Q: The target is UPF0102 protein HMPREF3127_03140 from Bacteroidota.

Target sequence: MAKHLETGEWGEQMAMEYLVKIGYKIVLRNWRFKNLEVDLIVVDKDTLVFVEVKTRSGTDFGEPYEFVDRKKQRLLIRAAQAYILKTGYVGEVRFDVVAITKSPKTALNHIKDAFWDS

Starting minibinder: RRRFFANPKNYDELRRRAEEIRRLVQGLDPELRPKIERLLDLIERHAGDERRPSFRIQILAFQVENLLQ

Predicted complex (target, then binder):
């Protein structure tokens, strides 16, 4: 079934299925507010997790699939703040990256607490 | 909006501000006080990690400041 999805949509579906399998609960997919976007918002026990999904269909040497540049990190932090204001969430938060390579074999790398620079 | 955590990268400042906020919340709505105290506990736990402050502290501080509005 995934053969008909764009690579990015396929990657988001794979990430969501993986996260559910490991016990996370899905809150929202593709959350948008103004110019802000979050691929997945999930809950890991008592922690609200904002997830960036990175998908590649082949091996691209020279481009780290797991890294989120600083501009995107700042946008994701703003998105988390906007989400918190709109929902009234109180508690722990985290930013994760799920990196997925489609070819030659599907590989998934889940990086918990991926944003270390303030 | 009131700013209680102007420099979330400064560990000593975070501790001092958390202590100030703990004193301020003694007179607050009983529903808000435990929420703020829980967030302050989380901030202090993360600030005690001598590694660089994470975005967690920034977002936790944001929540405290929002509740105190």
């Amino acid at each position: 079934m995934a053969k008909h999805l764009e690579t990015g949509e396929w990657g988001e579906q794979m990430a969501m299925e993986y996260l559910v399998k490991i016990g996370y609960k899905i809150v929202l997919r593709n959350w948008r507010f103004k110019n802000l976007e979050v691929d997945l918002i999930v809950v890991d026990k008592d922690t609200l997790v904002f997830v960036e999904v990175k998908t590649r269909s082949g091996t691209d040497f020279g481009e780290p699939y797991e890294f989120v540049d600083r501009k995107k990190q700042r946008l994701l932090i703003r998105a988390a703040q906007a989400y918190i204001l709109k929902t009234g969430y109180v508690g722990e938060v985290r930013f994760d990256v799920v990196a997925i390579t489609k070819s030659p074999k599907t590989a998934l790398n889940h990086i918990k607490d991926a944003f270390w620079d303030s | 909006r009131r700013r209680f955590f102007a420099n979330p990268k400064n560990y000593d400042e975070l501790r001092r501000r958390a202590e100030e906020i703990r004193r301020l919340v003694q007179g607050l709505d009983p529903e808000l006080r435990p929420k703020i105290e829980r967030l302050l506990d989380l901030i202090e736990r993360h600030a005690g990690d001598e590694r660089r402050p994470s975005f967690r502290i920034q977002i936790l501080a944001f929540q405290v400041e929002n509740l105190l509005q």

A: All structures and binding outcomes here are computed, not measured.

Q: What do the binder mutations K9R, I59Y and F62D do? Loop residue Lys9 hydrogen-bonds to the target's Ser118 backbone. In helix 3, Ile59 contacts the target's Ile77, Gln81, Val93 and Phe95, and Phe62 its Gln81, Ile84 and Leu85.

A: Predicted binding is far weaker, with no reliable placement of the binder. Tyrosine may crowd the largely hydrophobic patch, and aspartate brings charge to it, but their effects cannot be separated. The starting design remains the baseline.

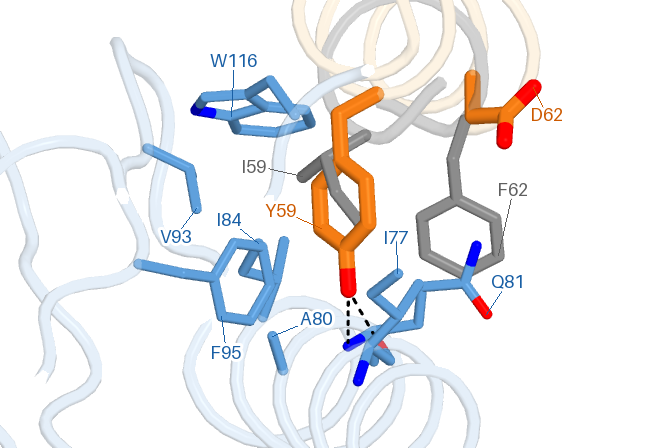
I59Y and F62D near the target's Ile77, Gln81, Ile84 and Phe95, with old side chains gray, new ones orange and target residues blue. These views use one predicted model apiece and draw its polar contacts as dashes; the text counts only contacts that most of the models share.

Q: And L42N, R56N and L60N? Leu42 in helix 2 rests against the target's Glu92, Arg56 in helix 3 forms salt bridges with its Glu92 and Asp113, and Leu60 grazes its Gly91 and Glu92.

A: The combination is predicted to be harmless, but is not kept. Asn42 and Asn60 hydrogen-bond to the target's Glu92, and Asn56 to its Asp113 and Val93 backbone. These bonds, plus a salt bridge from the binder's Arg45 to Glu92, may offset the losses.

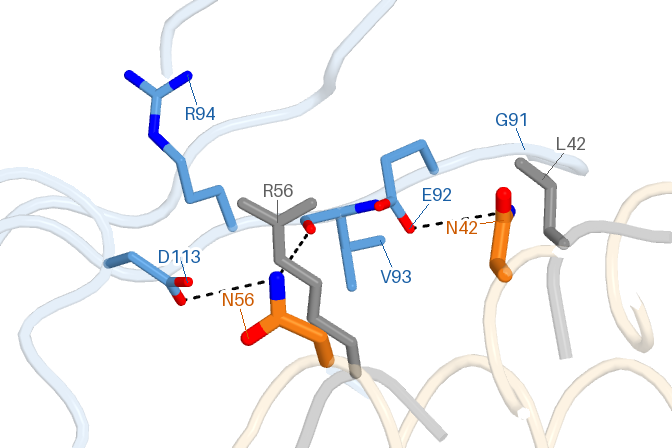
R56N and L42N with the target's Glu92, Val93 and Asp113.

Q: What about F55E and L60M in helix 3? Phe55 contacts the target's Ile77, Phe95, Phe115 and Asp117, while Leu60 is peripheral.

A: This mutant ranks lower. Glu55 retains contact only with the target's Ile77 and Phe115, and Met60 stays peripheral. A carboxylate probably suits this greasy spot poorly.

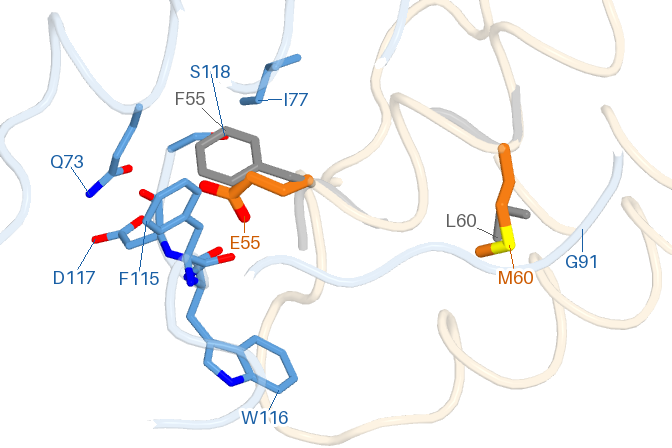
F55E and L60M with the target's Ile77, Gly91 and Phe115.

Q: How do K35S, R52W and F62Y fare? Lys35 in helix 2 brushes the target's Val90, loop residue Arg52 skims its Trp116 and Asp117, and Phe62 covers its Gln81, Ile84 and Leu85.

A: They are predicted to impair binding. Ser35 settles against the target's Val90 and Trp52 hardly reaches its Asp113. Tyr62 keeps only the target's Gln81, so lost hydrophobic contact is a plausible cause.

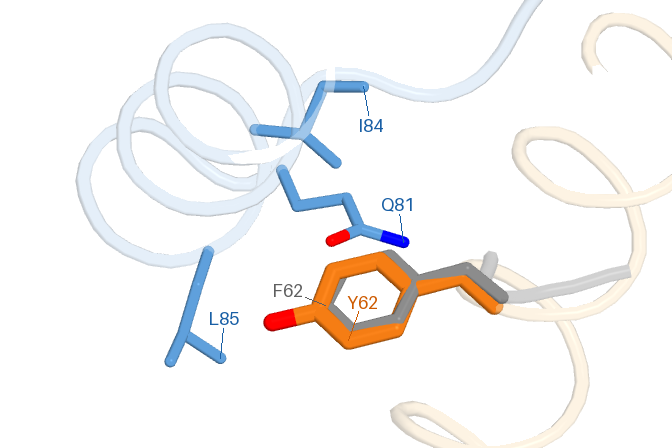
F62Y beside the target's Gln81, Ile84 and Leu85.

Q: What of P53N and F55A? Loop residue Pro53 grazes the target's Trp116, and Phe55 lies against its Ile77, Phe95, Phe115 and Asp117.

A: Predicted binding is stronger, and this becomes the baseline. Ala55 keeps all but the target's Asp117, while Asn53 brushes its Asp113. The binder's Arg51 and Arg56 gain hydrogen bonds to the backbone of the target's Asp117 and Val93, respectively. A smaller side chain or freer loop may allow a closer fit.

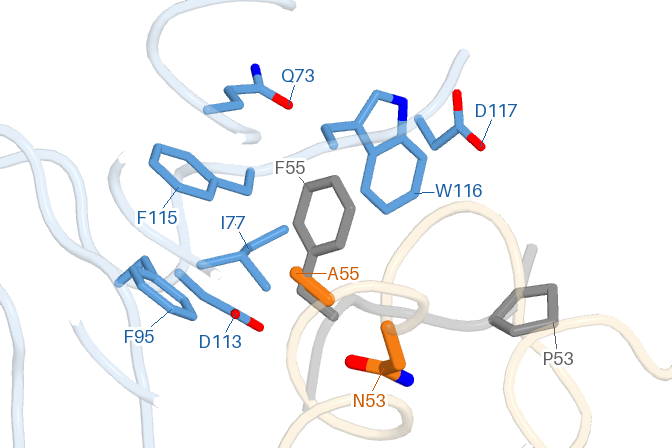
F55A and P53N with the target's Ile77, Phe95, Asp113 and Phe115.

Q: What happens with K35E, R38S and L39H in helix 2? Lys35 and Leu39 now both contact the target's Val90, Leu39 also meets its Gly91, and Arg38 lightly touches its Asp46, Val90 and Gly91.

A: The mutant ranks far lower. Glu35 stays against the target's Val90, but Ser38 has no lasting contact and His39 only skims that loop. Losing nonpolar cover and positive charge near the target's Asp46 could both matter.

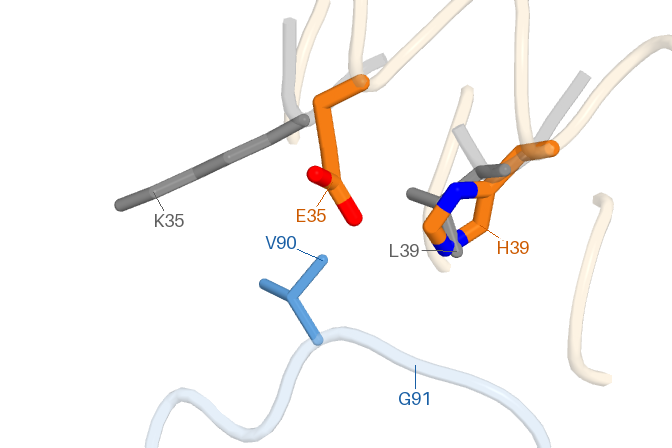
L39H and K35E beside the target's Val90 and Gly91.

Q: And L42Y, F62K and Q63I? Leu42 meets the target's Glu92 and Phe62 its Gln81, Ile84 and Leu85. Gln63 in helix 3 contacts its Ile84 and hydrogen-bonds to its Gly91 backbone.

A: These are predicted to be very harmful, leaving the binder's position uncertain. Lysine probably suits the hydrophobic patch poorly, and isoleucine's side chain cannot hydrogen-bond, though no single cause is established.

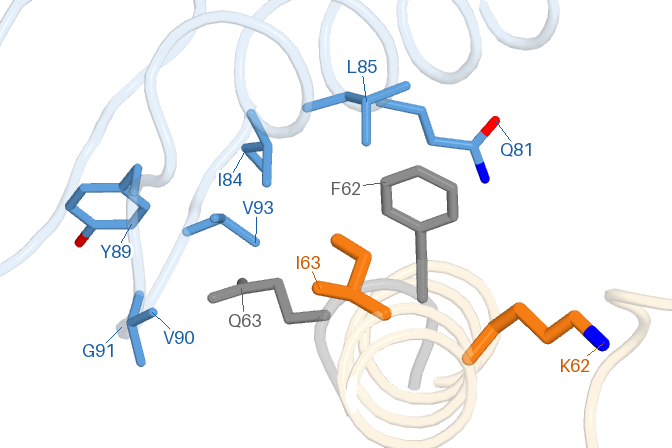
Q63I and F62K laid onto the baseline's pose, near the target's Ile84, Leu85 and Gly91.

Q: What about L39A and Q63D? Leu39 covers the target's Val90 and Gly91, and Gln63 bonds to the backbone of that same glycine.

A: Predicted binding is much weaker, again without a dependable pose. Alanine may leave a gap, while aspartate is short and would put charge near the target's Ile84.

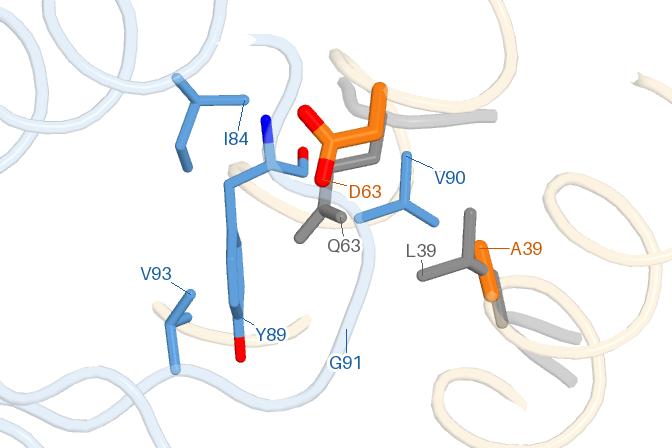
Q63D and L39A with the target's Ile84, Val90 and Gly91.

Q: How about R38E, H46N and L67E? Arg38 lies near the target's Asp46, His46 in helix 2 touches and hydrogen-bonds to its Glu92, and Leu67 in helix 3 contacts its Val90.

A: Together they are predicted to impair binding. Asn46 keeps the hydrogen bond but not the packing, Glu38 makes no stable contact, and Glu67 only grazes the target's Val90. Added negative charge likely suits neither that valine nor the target's nearby acids.

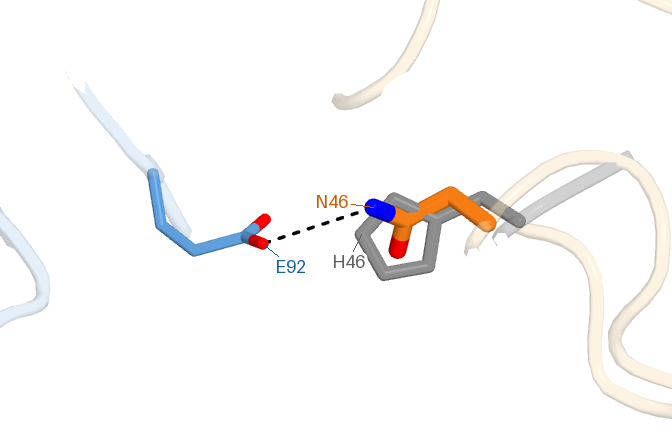
H46N beside the target's Glu92.

Q: What do K35M and R51N do? Lys35 leans on the target's Val90, and loop residue Arg51 shares a backbone-to-backbone hydrogen bond with its Asp117.

A: Predicted binding is about the same, so the baseline stands. Met35 preserves the contact, while Asn51 loses its bond. New hydrogen bonds from the binder's Asn53 and Ser54 to the target's Asp113 and Asp117, respectively, may compensate.

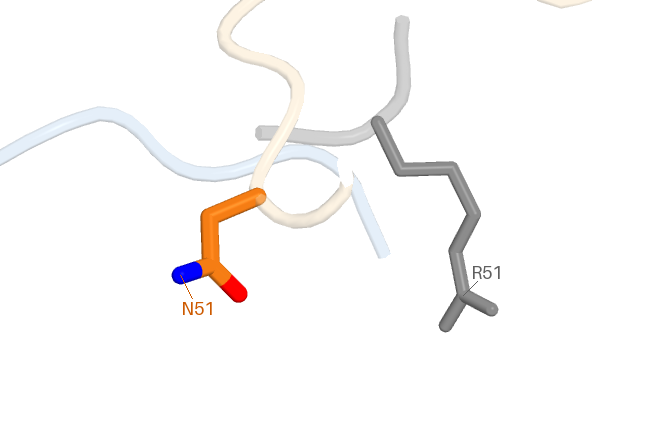
R51N, with the old binder laid onto the new pose and no target residue close enough to draw.

Q: And L39V with Q63Y? Leu39 sits against the target's Val90 and Gly91, and Gln63 bridges its Ile84 and Gly91.

A: This pair ranks lower. Val39 only brushes the target's Val90. Tyr63 contacts the target's Ile84, Leu85 and Val90 and bonds to its Gly88 backbone, but the binder's Phe62 loses Ile84 and its Ile59 loses Ile77. The bulky ring may displace its neighbors.

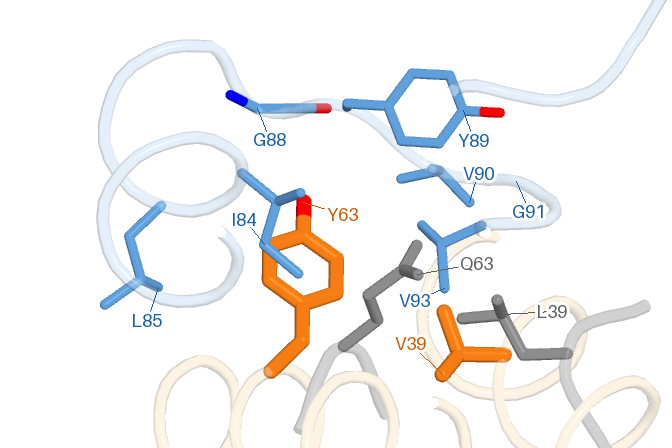
Q63Y and L39V with the target's Ile84, Leu85, Gly88 and Val90.

Q: What of H46K, R56H and L60Y? His46 hydrogen-bonds to the target's Glu92, Arg56 pairs with its Glu92 and Asp113 and bonds to its Val93 backbone, and Leu60 is peripheral.

A: The set is predicted to be harmful. Tyr60 contacts the target's Glu92 and bonds to its Val93 backbone, His56 hydrogen-bonds to its Asp113, and Lys46 scarcely reaches that aspartate. The target's Glu92 loses both polar partners, which may explain the drop.

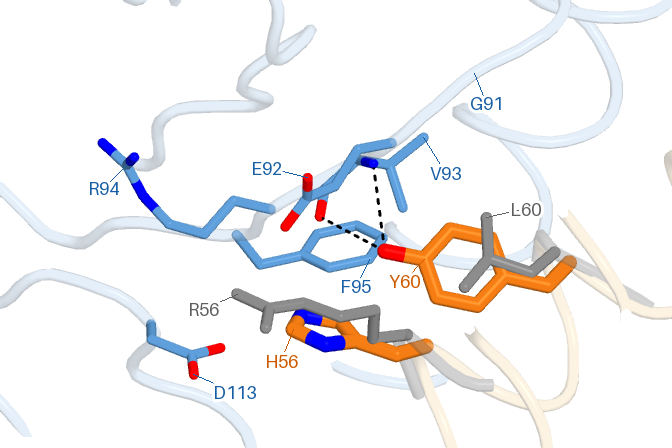
R56H and L60Y with the target's Glu92, Val93 and Asp113.

Q: How do S54L, Q58E and I59V in helix 3 fare? Ser54 has no lasting contact, Gln58 skims the target's Ile77 and Gln81, and Ile59 contacts both, plus its Val93 and Phe95.

A: They are predicted to improve binding and are carried into a new baseline. Leu54 reaches the target's Ser118, Glu58 forms a salt bridge with its Arg74 and contacts its Ile77, and Val59 retains its Val93 and Phe95. The binder's Asn53 also bonds to the target's Asp113. The charge pair plausibly helps, though no mutation is isolated.

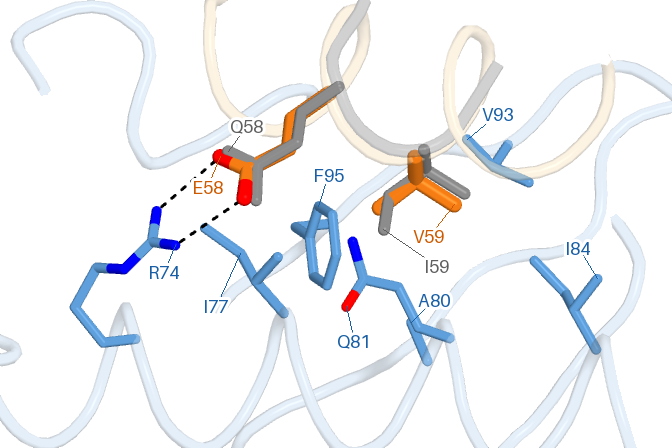
I59V and Q58E with the target's Arg74, Ile77, Val93 and Phe95.

Q: What about R56E and E58Q? Arg56 has salt bridges to the target's Glu92 and Asp113, and Glu58 to its Arg74.

A: Predicted binding is weaker, and the binder shifts. Glu56 ends up grazing the target's Ile84, while Gln58 meets its Glu92 and bonds to its Val93 backbone. Repulsion from the target's acids, along with the lost salt bridges, probably drives the move.

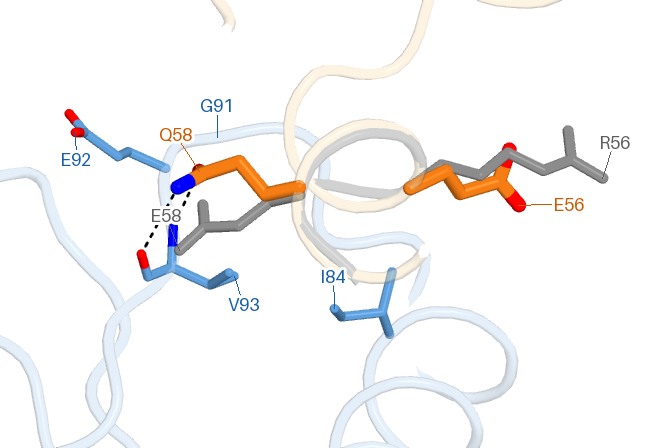
R56E and E58Q near the target's Ile84, Glu92 and Val93, with the old binder laid onto the new pose.

Q: And V59L with L60P? Val59 contacts the target's Val93 and Phe95, while Leu60 skims its Gly91, Glu92 and Val93.

A: The mutant ranks lower. Leu59 adds the target's Ala80 and Gln81, but Pro60 has no stable contact and the binder's His46 loses its bond to the target's Glu92. Proline may distort helix 3.

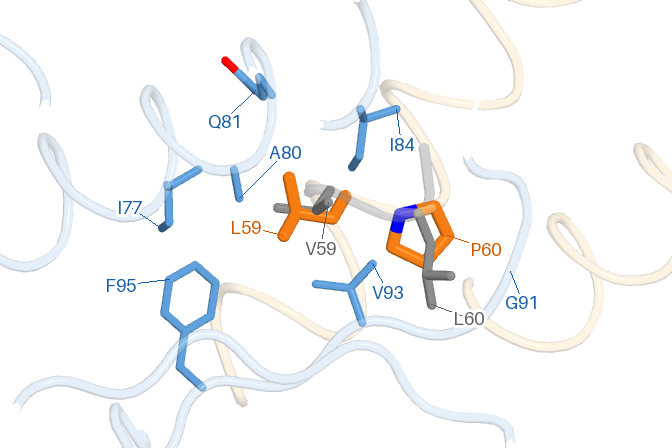
V59L and L60P with the target's Ala80, Gln81, Val93 and Phe95.

Q: What happens with L39V and Q63M? Leu39 still covers the target's Val90 and Gly91, and Gln63 still meets its Ile84 and Gly91.

A: The pair is predicted to be neutral and is not kept. Val39 again only brushes the target's Val90, while Met63 contacts its Ile84, Tyr89, Val90 and Gly91. Flexible nonpolar packing may replace the hydrogen bond. This also suggests that tyrosine was the problem in the earlier L39V mutant, although the baseline differed.

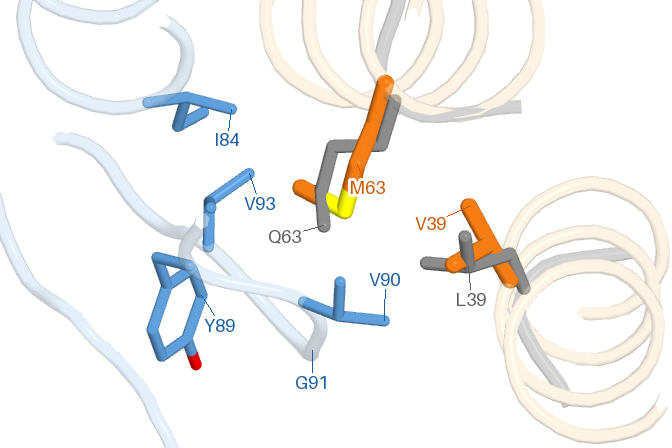
Q63M and L39V with the target's Ile84, Tyr89, Val90 and Gly91.

Q: How about R51P and N66A? Arg51 now rests on the target's Trp116, and Asn66 in helix 3 grazes its Leu85.

A: The mutant ranks about level, leaving the baseline unchanged. Pro51 and Ala66 preserve those contacts, so neither original side chain seems essential.

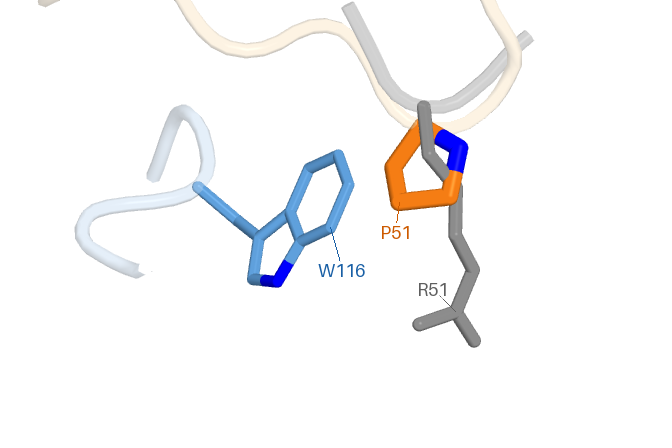
R51P beside the target's Trp116.

Q: Which design is best overall?

A: The one carrying P53N, S54L, F55A, Q58E and I59V ranks highest, above the start, with a confidently predicted interface.

Its sequence: RRRFFANPKNYDELRRRAEEIRRLVQGLDPELRPKIERLLDLIERHAGDERRNLARIEVLAFQVENLLQ

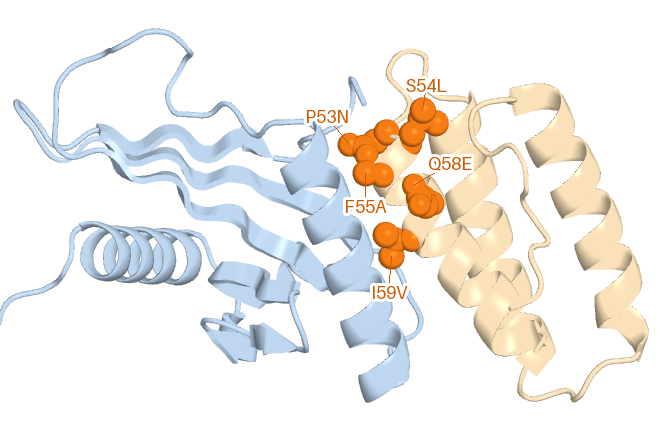
The whole final complex, with the target pale blue, the binder pale orange and side chains that differ from the start as orange spheres.

Q: What does this target want from a binder?

A: The predictions favor small nonpolar residues at binder positions 55 and 59, against the target's Ile77, Val93 and Phe95, and phenylalanine at 62 over its Ile84 and Leu85. Around the target's Val90 and Gly91, they favor aliphatic residues at 39 and 67 and a long, flexible glutamine or methionine at 63.

The target's Glu92 and Asp113 appear to want hydrogen-bond donors, such as the binder's His46, Asn53 and Arg56, while its Arg74 pairs with the binder's Glu58. Binder positions 51 and 66 look tolerant.

The predictions disfavor charge at binder positions 55 and 62, acids at 38, 56 and 63, tyrosine at 59, 62 and 63, and proline at 60. Because the mutations came in groups, each preference is an inference.